# Side-chain substitutions in a minibinder against NADH-quinone oxidoreductase subunit C

The target was NADH-quinone oxidoreductase subunit C from Planctomycetia, possibly a single domain of it: MFSPTFEFSLLEQQLPGGSVRLVEATTGDSWIELKSHALRQACQLLRDHQDCQFNVLSDLTAVDWFSPAGKKPVIADPRFEVVYHLLSLSRRQTLTLKVILPRPGGDELSKDAELPEIPSIADLWLAANWHEREAFDMFGIRFKGHPDLRRILCPEDWEGYPLRKDYEFPLEYHGIRGR

The starting design was a minibinder of 67 residues: MYYKFIFKSKFGKFYVTFPDLSDKTLKIRLYIFSEQLKEAGKFLSEEDKKEVFLEFVEFILKVKKKR

Predicted structure:
């Protein structure tokens, strides 16, 4: 069980006030929460600083904190969360970062221009190129500055984002009846 | 729902998640891991890279068997 107090202190000294927060977990590893506007600077520091050297992005995922009507738990403030797991090979140390994003309401479809947005880090870790496309495809989260942001699992003309909690599978797609 | 796994290597834990367990998704994870080794590999011998990659292939095969 790790608490990234050193990394937090480093980021707190370098980033705009109020943009970084240490979240102490009661179970599992603690994490650093970032405002989206501070994400790129934080990642650059964590990757390149001699005492950090987080040279691997092991995973990038999204979480949909939404509860459909009539289901529990009731979530009063639905949101998306983008989760980054970093690894320093030399330190054998992992680090979790989280960015909270606004979550569009429960409408059936979201247009591309209305999607929540977070800066891309594909230029910092090449693995992010693949993972950002997947999160875009599955959740409808845009990654500003990604060199080729397009669906990777769903067909390009697929409507909706399958891992959103309010997603409904279409009745028909290209004349093929769905379930 | 993401399927969540941890691949443990002598260099640390790799969190590995999958939106589904289709062959396409598993193949993408192999590509991603290859990219991770290229980026990180300046500090690894070629022998270590080969060994860790083969271990990751075995991990993916175990995930495939769980479907």
């Amino acid at each position: 069980m790790f608490s990234p107090t050193f990394e937090f202190s480093l980021l707190e000294q370098q980033l705009p006030g109020g943009s970084v927060r240490l979240v102490e977990a009661t179970t599992g590893d603690s994490w650093i929460e970032l405002k989206s506007h501070a994400l790129r600077q934080a990642c650059q520091l964590l990757r390149d600083h001699q005492d950090c050297q987080f040279n691997v992005l092991s995973d990038l995922t999204a979480v949909d904190w939404f509860s459909p009507a009539g289901k529990k738990p009731v979530i009063a403030d639905p949101r998306f969360e983008v989760v980054y797991h970093l690894l320093s090979l030399s330190r054998r140390q992992t680090l979790t970062l989280k960015v909270i994003l606004p979550r569009p309401g429960g409408d059936e479809l979201s247009k591309d221009a209305e999607l929540p947005e977070i800066p891309s880090i594909a230029d910092l870790w090449l693995a992010a190129n693949w993972h950002e496309r997947e999160a875009f495809d599955m959740f409808g989260i845009r990654f500003k500055g990604h060199p080729d942001l397009r669906r990777i699992l769903c067909p390009e003309d697929w409507e909706g984002y399958p891992l959103r909690k309010d997603y409904e599978f279409p009745l028909e797609y290209h004349g093929i009846r769905g379930r | 729902m993401y399927y969540k796994f941890i691949f443990k290597s002598k260099f640390g834990k790799f969190y590995v998640t999958f939106p589904d367990l289709s062959d396409k998704t598993l193949k993408i994870r192999l590509y991603i891991f290859s990219e991770q080794l290229k980026e990180a590999g300046k500090f690894l011998s070629e022998e270590d890279k080969k060994e860790v990659f083969l271990e990751f292939v075995e991990f993916i095969l175990k995930v495939k068997k769980k479907r």

The site combined target strands, bearing Val56, Ser58, Asp59, Thr61, His85 and Thr94, with a helical surface that included Leu126, Ala127, Trp130, His131 and Glu134. Loops contributed Leu89, Ile152 and Leu153. The binder laid its second strand against the target's strands and its first helix across the helical surface.

All structures and effects reported here came from a structural model and remain predictions, plausible but untested. Each mutant was made from and compared with the working design, the best sequence up to that point.

## 1. Position 32, first helix

Phenylalanine in place of Ile32 was predicted to destabilize the complex. The isoleucine had rested against the target's Ala127, Trp130 and His131, whereas the mutant could not be placed on the target reliably. A rigid ring may have been too large for this space, although no dependable contacts were available to confirm it.

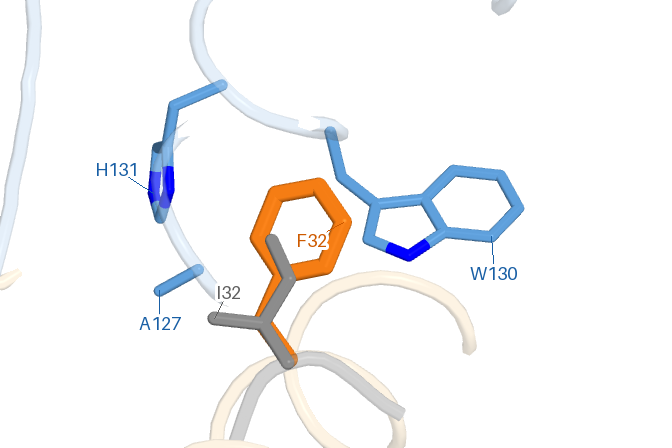
Phenylalanine (orange) in place of Ile32 (gray), with target residues Ala127, Trp130 and His131 (blue). The close-ups each come from a single predicted structure, whose polar contacts are dashed; the text follows the consensus of the predictions, so the two can differ.

## 2. Position 28, first helix

Leucine in place of Ile28 was expected to enhance affinity. It kept the contact with target Ile152 and also reached Trp130, although the binder's Gln36 lost its packing against target Val56. Leucine branches farther from the backbone than isoleucine and favors helices more, and either property could have contributed. This mutant became the working design.

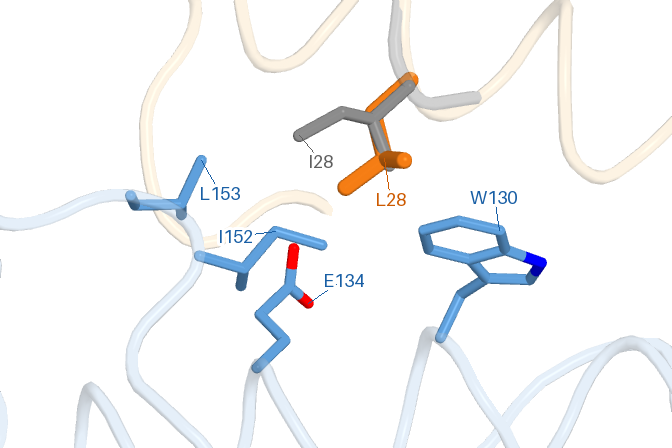
Leucine in place of Ile28, beside target Trp130, Glu134, Ile152 and Leu153.

## 3. Position 19, loop

With asparagine in place of Pro19, the mutant was expected to be a much weaker binder. Proline had packed against the target's Glu134, Met138 and Leu153. Asparagine instead hydrogen-bonded to Glu134 and touched Leu163, while the binder's Tyr2 came away from target Thr61, Phe139 and Leu163. The rigid, nonpolar proline probably both filled this patch and held the neighboring structure in position.

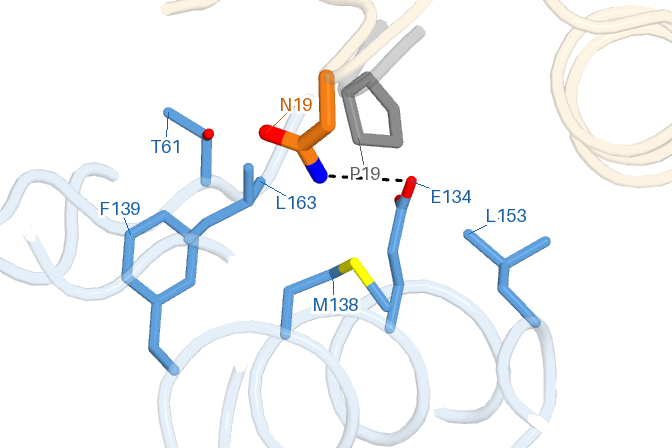
Asparagine in place of Pro19, among target Thr61, Glu134, Met138, Phe139, Leu153 and Leu163.

## 4. Position 39, first helix

Phenylalanine in place of Glu39 was inferior by the score. Glutamate had lain against target Trp125 and Leu126 and accepted a hydrogen bond from the Leu126 backbone. The ring retained only the packing on Leu126, which suggested that this spot needed a polar acceptor despite its hydrophobic neighbors.

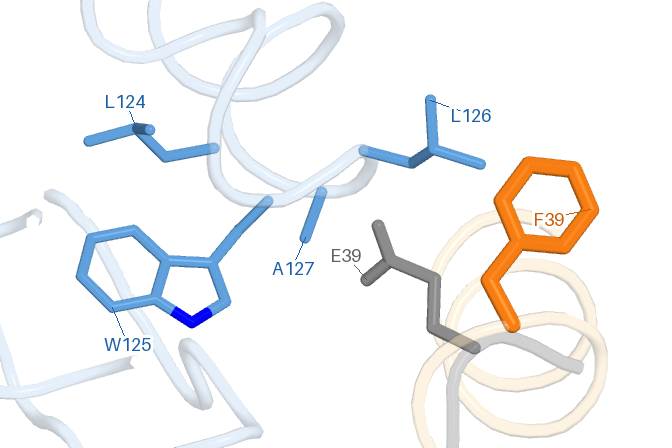
Phenylalanine in place of Glu39, near target Leu124, Trp125, Leu126 and Ala127.

## 5. Position 16, second strand

Arginine in place of Val16 was expected to hurt. Valine had only grazed target Asp59, and arginine added a hydrogen bond to the backbone of target Ser58. However, the binder's Phe14 lost contact with target Val56 and Ser58, and its Lys10 lost a backbone hydrogen bond to target Arg92. Exchanging a compact, strand-favoring residue for a long, charged one may have unsettled the strand.

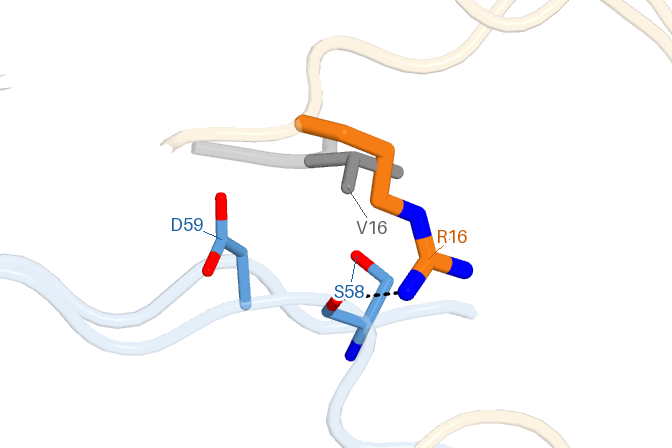
Arginine in place of Val16, with target Ser58 and Asp59.

## 6. Position 17, second strand

Serine in place of Thr17 was predicted to stabilize the complex greatly. Both residues hydrogen-bonded to target Asp59 through backbone and side chain, but serine gave up threonine's packing against Asp59 and Thr61. The binder's Tyr15 meanwhile gained contact with Asp59. Removing the methyl group may have let the strand settle more comfortably, though the contacts hardly explained so large a gain. The serine joined Leu28 in the working design.

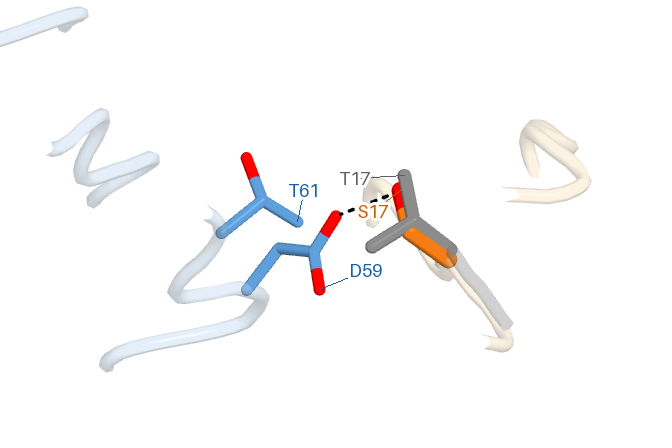
Serine in place of Thr17, facing target Asp59 and Thr61.

## 7. Position 15, second strand

Lysine in place of Tyr15 was expected to reduce affinity. Tyrosine had covered the target's Asp59, His85 and Thr94, hydrogen-bonded to Asp29 and made a backbone hydrogen bond to Ser58. Lysine merely brushed Ser58, Asp59 and His85, and the binder's Lys10, Phe11 and Phe14 also lost contacts. Despite the nearby aspartates, a flexible positive side chain seemed a poor replacement for a flat ring.

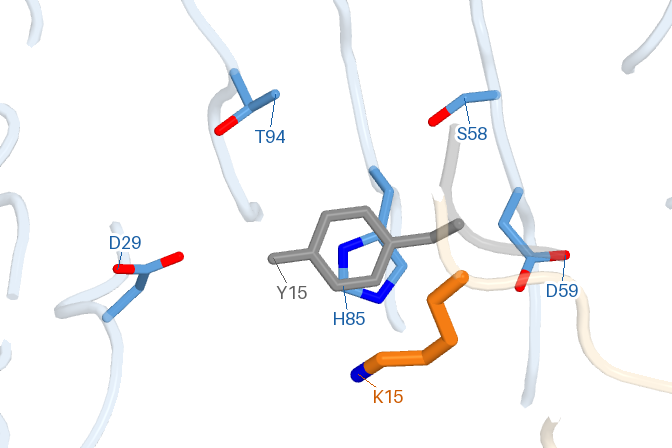
Lysine in place of Tyr15, with target Asp29, Ser58, Asp59, His85 and Thr94.

## 8. Position 44, loop

Methionine in place of Leu44 was predicted to leave the complex about as stable as before. It packed against target Leu89, which leucine had scarcely reached, and the binder's Phe43 gained contact with Leu89 and Ser90. The binder's Phe11 and Arg29, however, drew away from target Leu89 and His131, respectively. These changes may have offset each other, and Leu44 was retained.

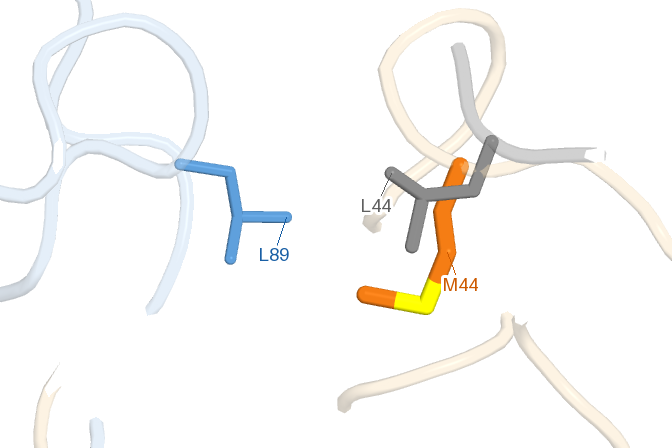
Methionine in place of Leu44, next to target Leu89.

## 9. Position 28, first helix

Alanine in place of Leu28 gave what was expected to be a weaker binder. It still touched target Trp130 but no longer reached Ile152, and the binder's Tyr31 lost its own contact with Trp130. Since alanine also favors helices, helical preference alone was evidently insufficient, and the position probably needed enough nonpolar bulk to reach Ile152.

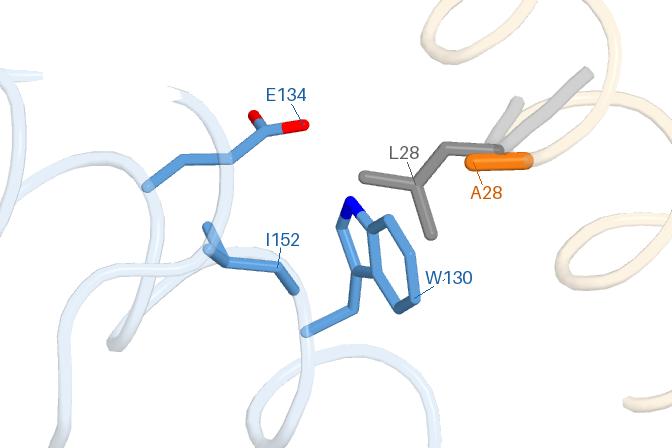
Alanine in place of Leu28, with target Trp130, Glu134 and Ile152.

## 10. Position 15, second strand

Histidine in place of Tyr15 was about equal by the score. It preserved the backbone hydrogen bond to target Ser58 and the packing on Asp59, His85 and Thr94, losing only the hydrogen bond to target Asp29. Taken with the lysine mutant, this suggested that the ring mattered more than the hydroxyl. The working design kept tyrosine.

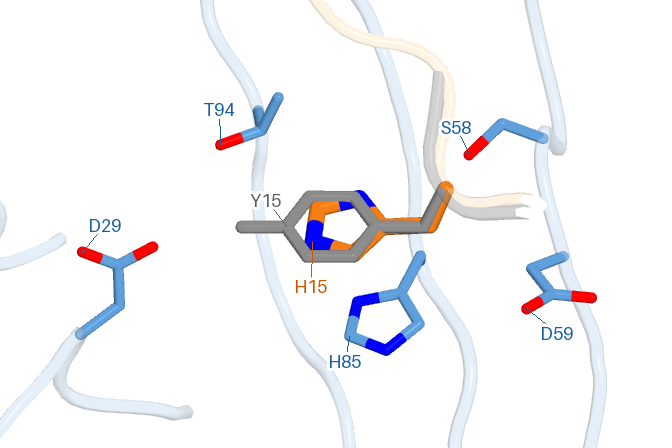
Histidine in place of Tyr15, amid target Asp29, Ser58, Asp59, His85 and Thr94.

## 11. Position 41, loop

Alanine in place of Gly41 was expected neither to help nor to hurt appreciably. Glycine had made only glancing contact with target Leu89, and alanine had no consistent partner on the target. The added methyl group appeared tolerated but unused, and it was not carried forward.

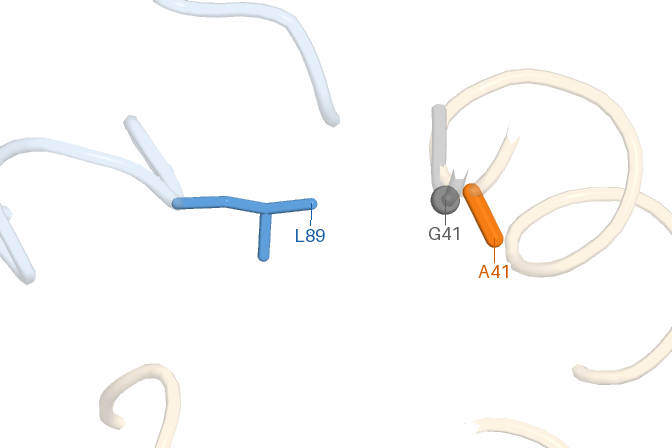
Alanine in place of Gly41, near target Leu89.

## 12. Position 11, loop

Glutamine in place of Phe11 was predicted to destabilize the complex severely. Phenylalanine had leaned on target Leu89, and without it no trustworthy binding arrangement emerged. The methionine mutant at position 44 had lost this contact at no net cost, so the contact alone was an unlikely explanation. The ring may also have supported the binder's own fold.

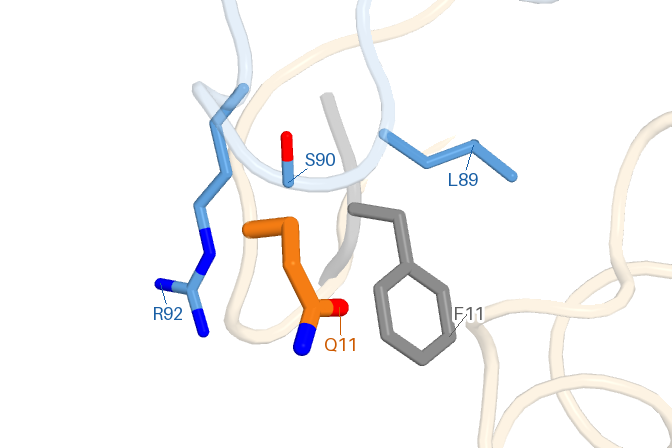
Glutamine in place of Phe11, overlaid on the working design's pose, with target Leu89, Ser90 and Arg92.

## 13. Position 36, first helix

Asparagine in place of Gln36 left the expected affinity essentially unchanged. The shorter amide kept the hydrogen bond to the backbone of target Leu57 and packed against Val56 instead of Ala127. Either length seemed able to satisfy that backbone, and glutamine stayed.

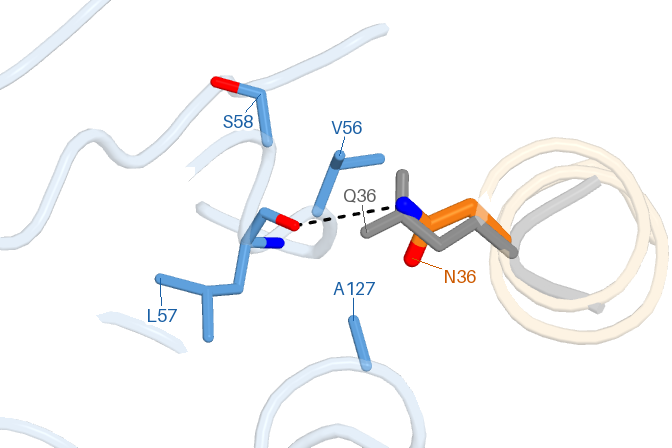
Asparagine in place of Gln36, beside target Val56, Leu57, Ser58 and Ala127.

## 14. Position 44, loop

With phenylalanine in place of Leu44, the mutant was inferior by the score. The ring reached target Leu89 and the binder's Phe11 lost that contact, just as with methionine, which had been neutral. The contacts therefore did not account for the decline, though a rigid ring may have been harder to accommodate than a flexible chain.

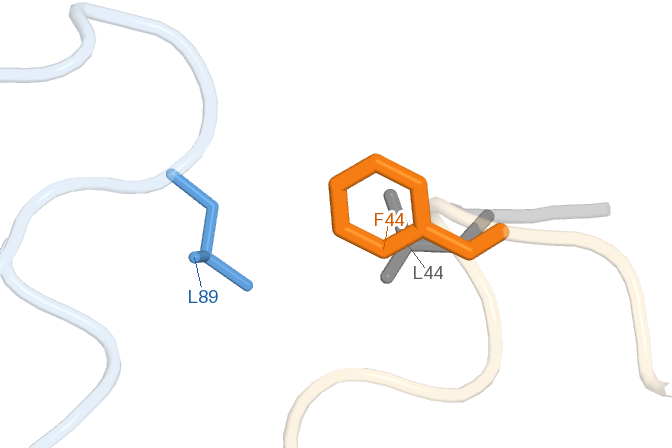
Phenylalanine in place of Leu44, against target Leu89.

## 15. Position 39, first helix

Aspartate in place of Glu39 was expected to help. In the working design at this stage, glutamate only hydrogen-bonded to the backbone of target Leu126. Aspartate bonded to the backbones of both Leu126 and Ala127 and packed against Trp125 and Leu126. Backbone amides at the start of a helix often lack partners, and the shorter carboxylate probably capped them better. Other contacts shifted too: the binder's Tyr2 gained a hydrogen bond to the target's Ala62 backbone, while its Leu28 left target Trp130 and its Phe11 left target Leu89. Aspartate entered the working design.

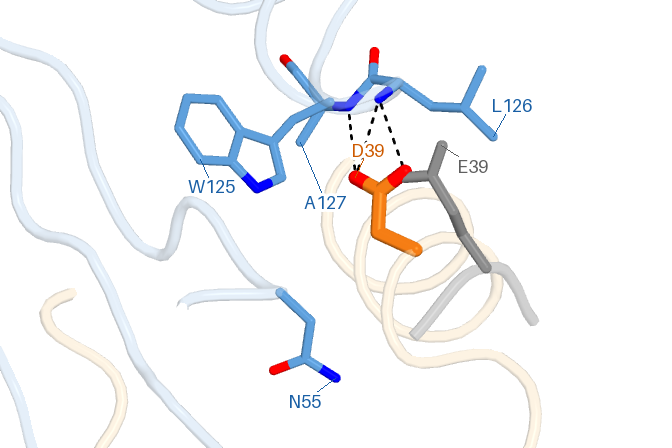
Aspartate in place of Glu39, with target Asn55, Trp125, Leu126 and Ala127.

## 16. Position 24, first helix

Glutamine in place of Lys24 made little difference to the predicted stability of the complex. Both residues packed against target Leu153, and the hydrogen bond simply moved from the backbone of Leu153 to that of Ile152. A neutral donor apparently served as well as a charged one, and lysine was kept.

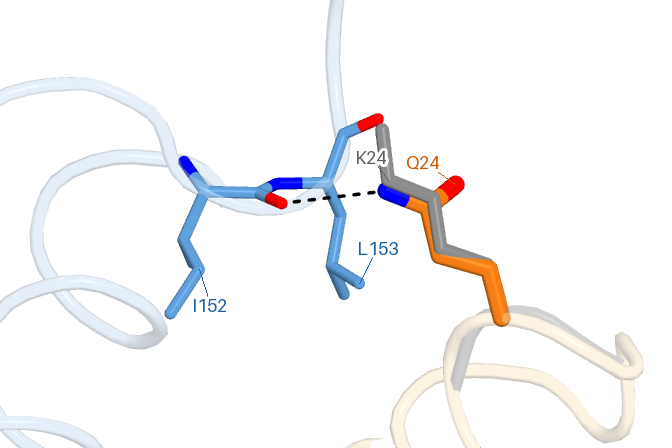
Glutamine in place of Lys24, alongside target Ile152 and Leu153.

## 17. Position 32, first helix

Leucine in place of Ile32 was expected to reduce affinity. It kept isoleucine's contacts with target Trp130 and His131 and added Ala127, but the binder's Glu35 lost its hydrogen bond to Trp130. The contacts gave no decisive explanation. Together with the phenylalanine mutant, the result suggested that this position was sensitive to shape as well as hydrophobicity.

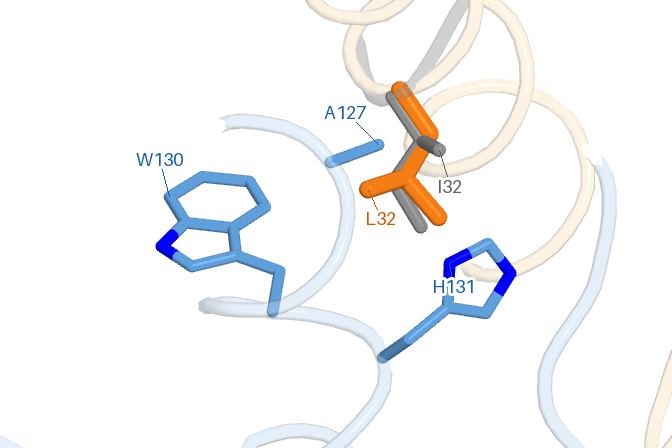
Leucine in place of Ile32, facing target Ala127, Trp130 and His131.

## The final design and the preferences of the target

The best design carried serine in place of Thr17, leucine in place of Ile28 and aspartate in place of Glu39. It was expected to be a much stronger binder than the starting design, and its interface was modelled with confidence.

Its sequence was: MYYKFIFKSKFGKFYVSFPDLSDKTLKLRLYIFSEQLKDAGKFLSEEDKKEVFLEFVEFILKVKKKR

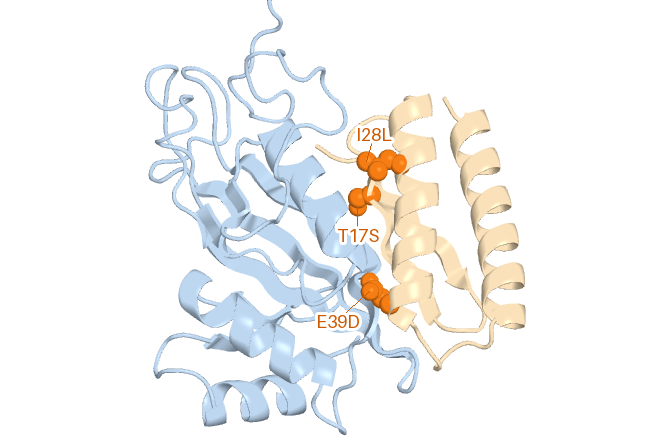
The final complex, with the target in pale blue, the binder in pale orange and the substituted side chains as orange spheres.

Along the binder's second strand, the predictions favored a ring at position 15, either tyrosine or histidine, over target His85 and Thr94, and a small hydroxyl at 17 to bond with target Asp59. Valine was preferred to arginine between them. The flanking loops depended most on Phe11 and Pro19, where polar amides brought the largest predicted losses.

Along the first helix, the predictions favored leucine at 28 against target Ile152, isoleucine at 32 against target Trp130 and His131, and aspartate at 39 to meet the backbone of target Leu126 and Ala127. Positions 24 and 36 accepted alternative polar side chains that still hydrogen-bonded to the target's backbone, and the modest changes tried at 41 and 44 brought no gain.

The predictions argued against phenylalanine at 32, 39 or 44, leucine at 32, lysine at 15 and alanine at 28. Overall, they favored closely fitted nonpolar groups and short, well-placed hydrogen-bonding side chains over added bulk.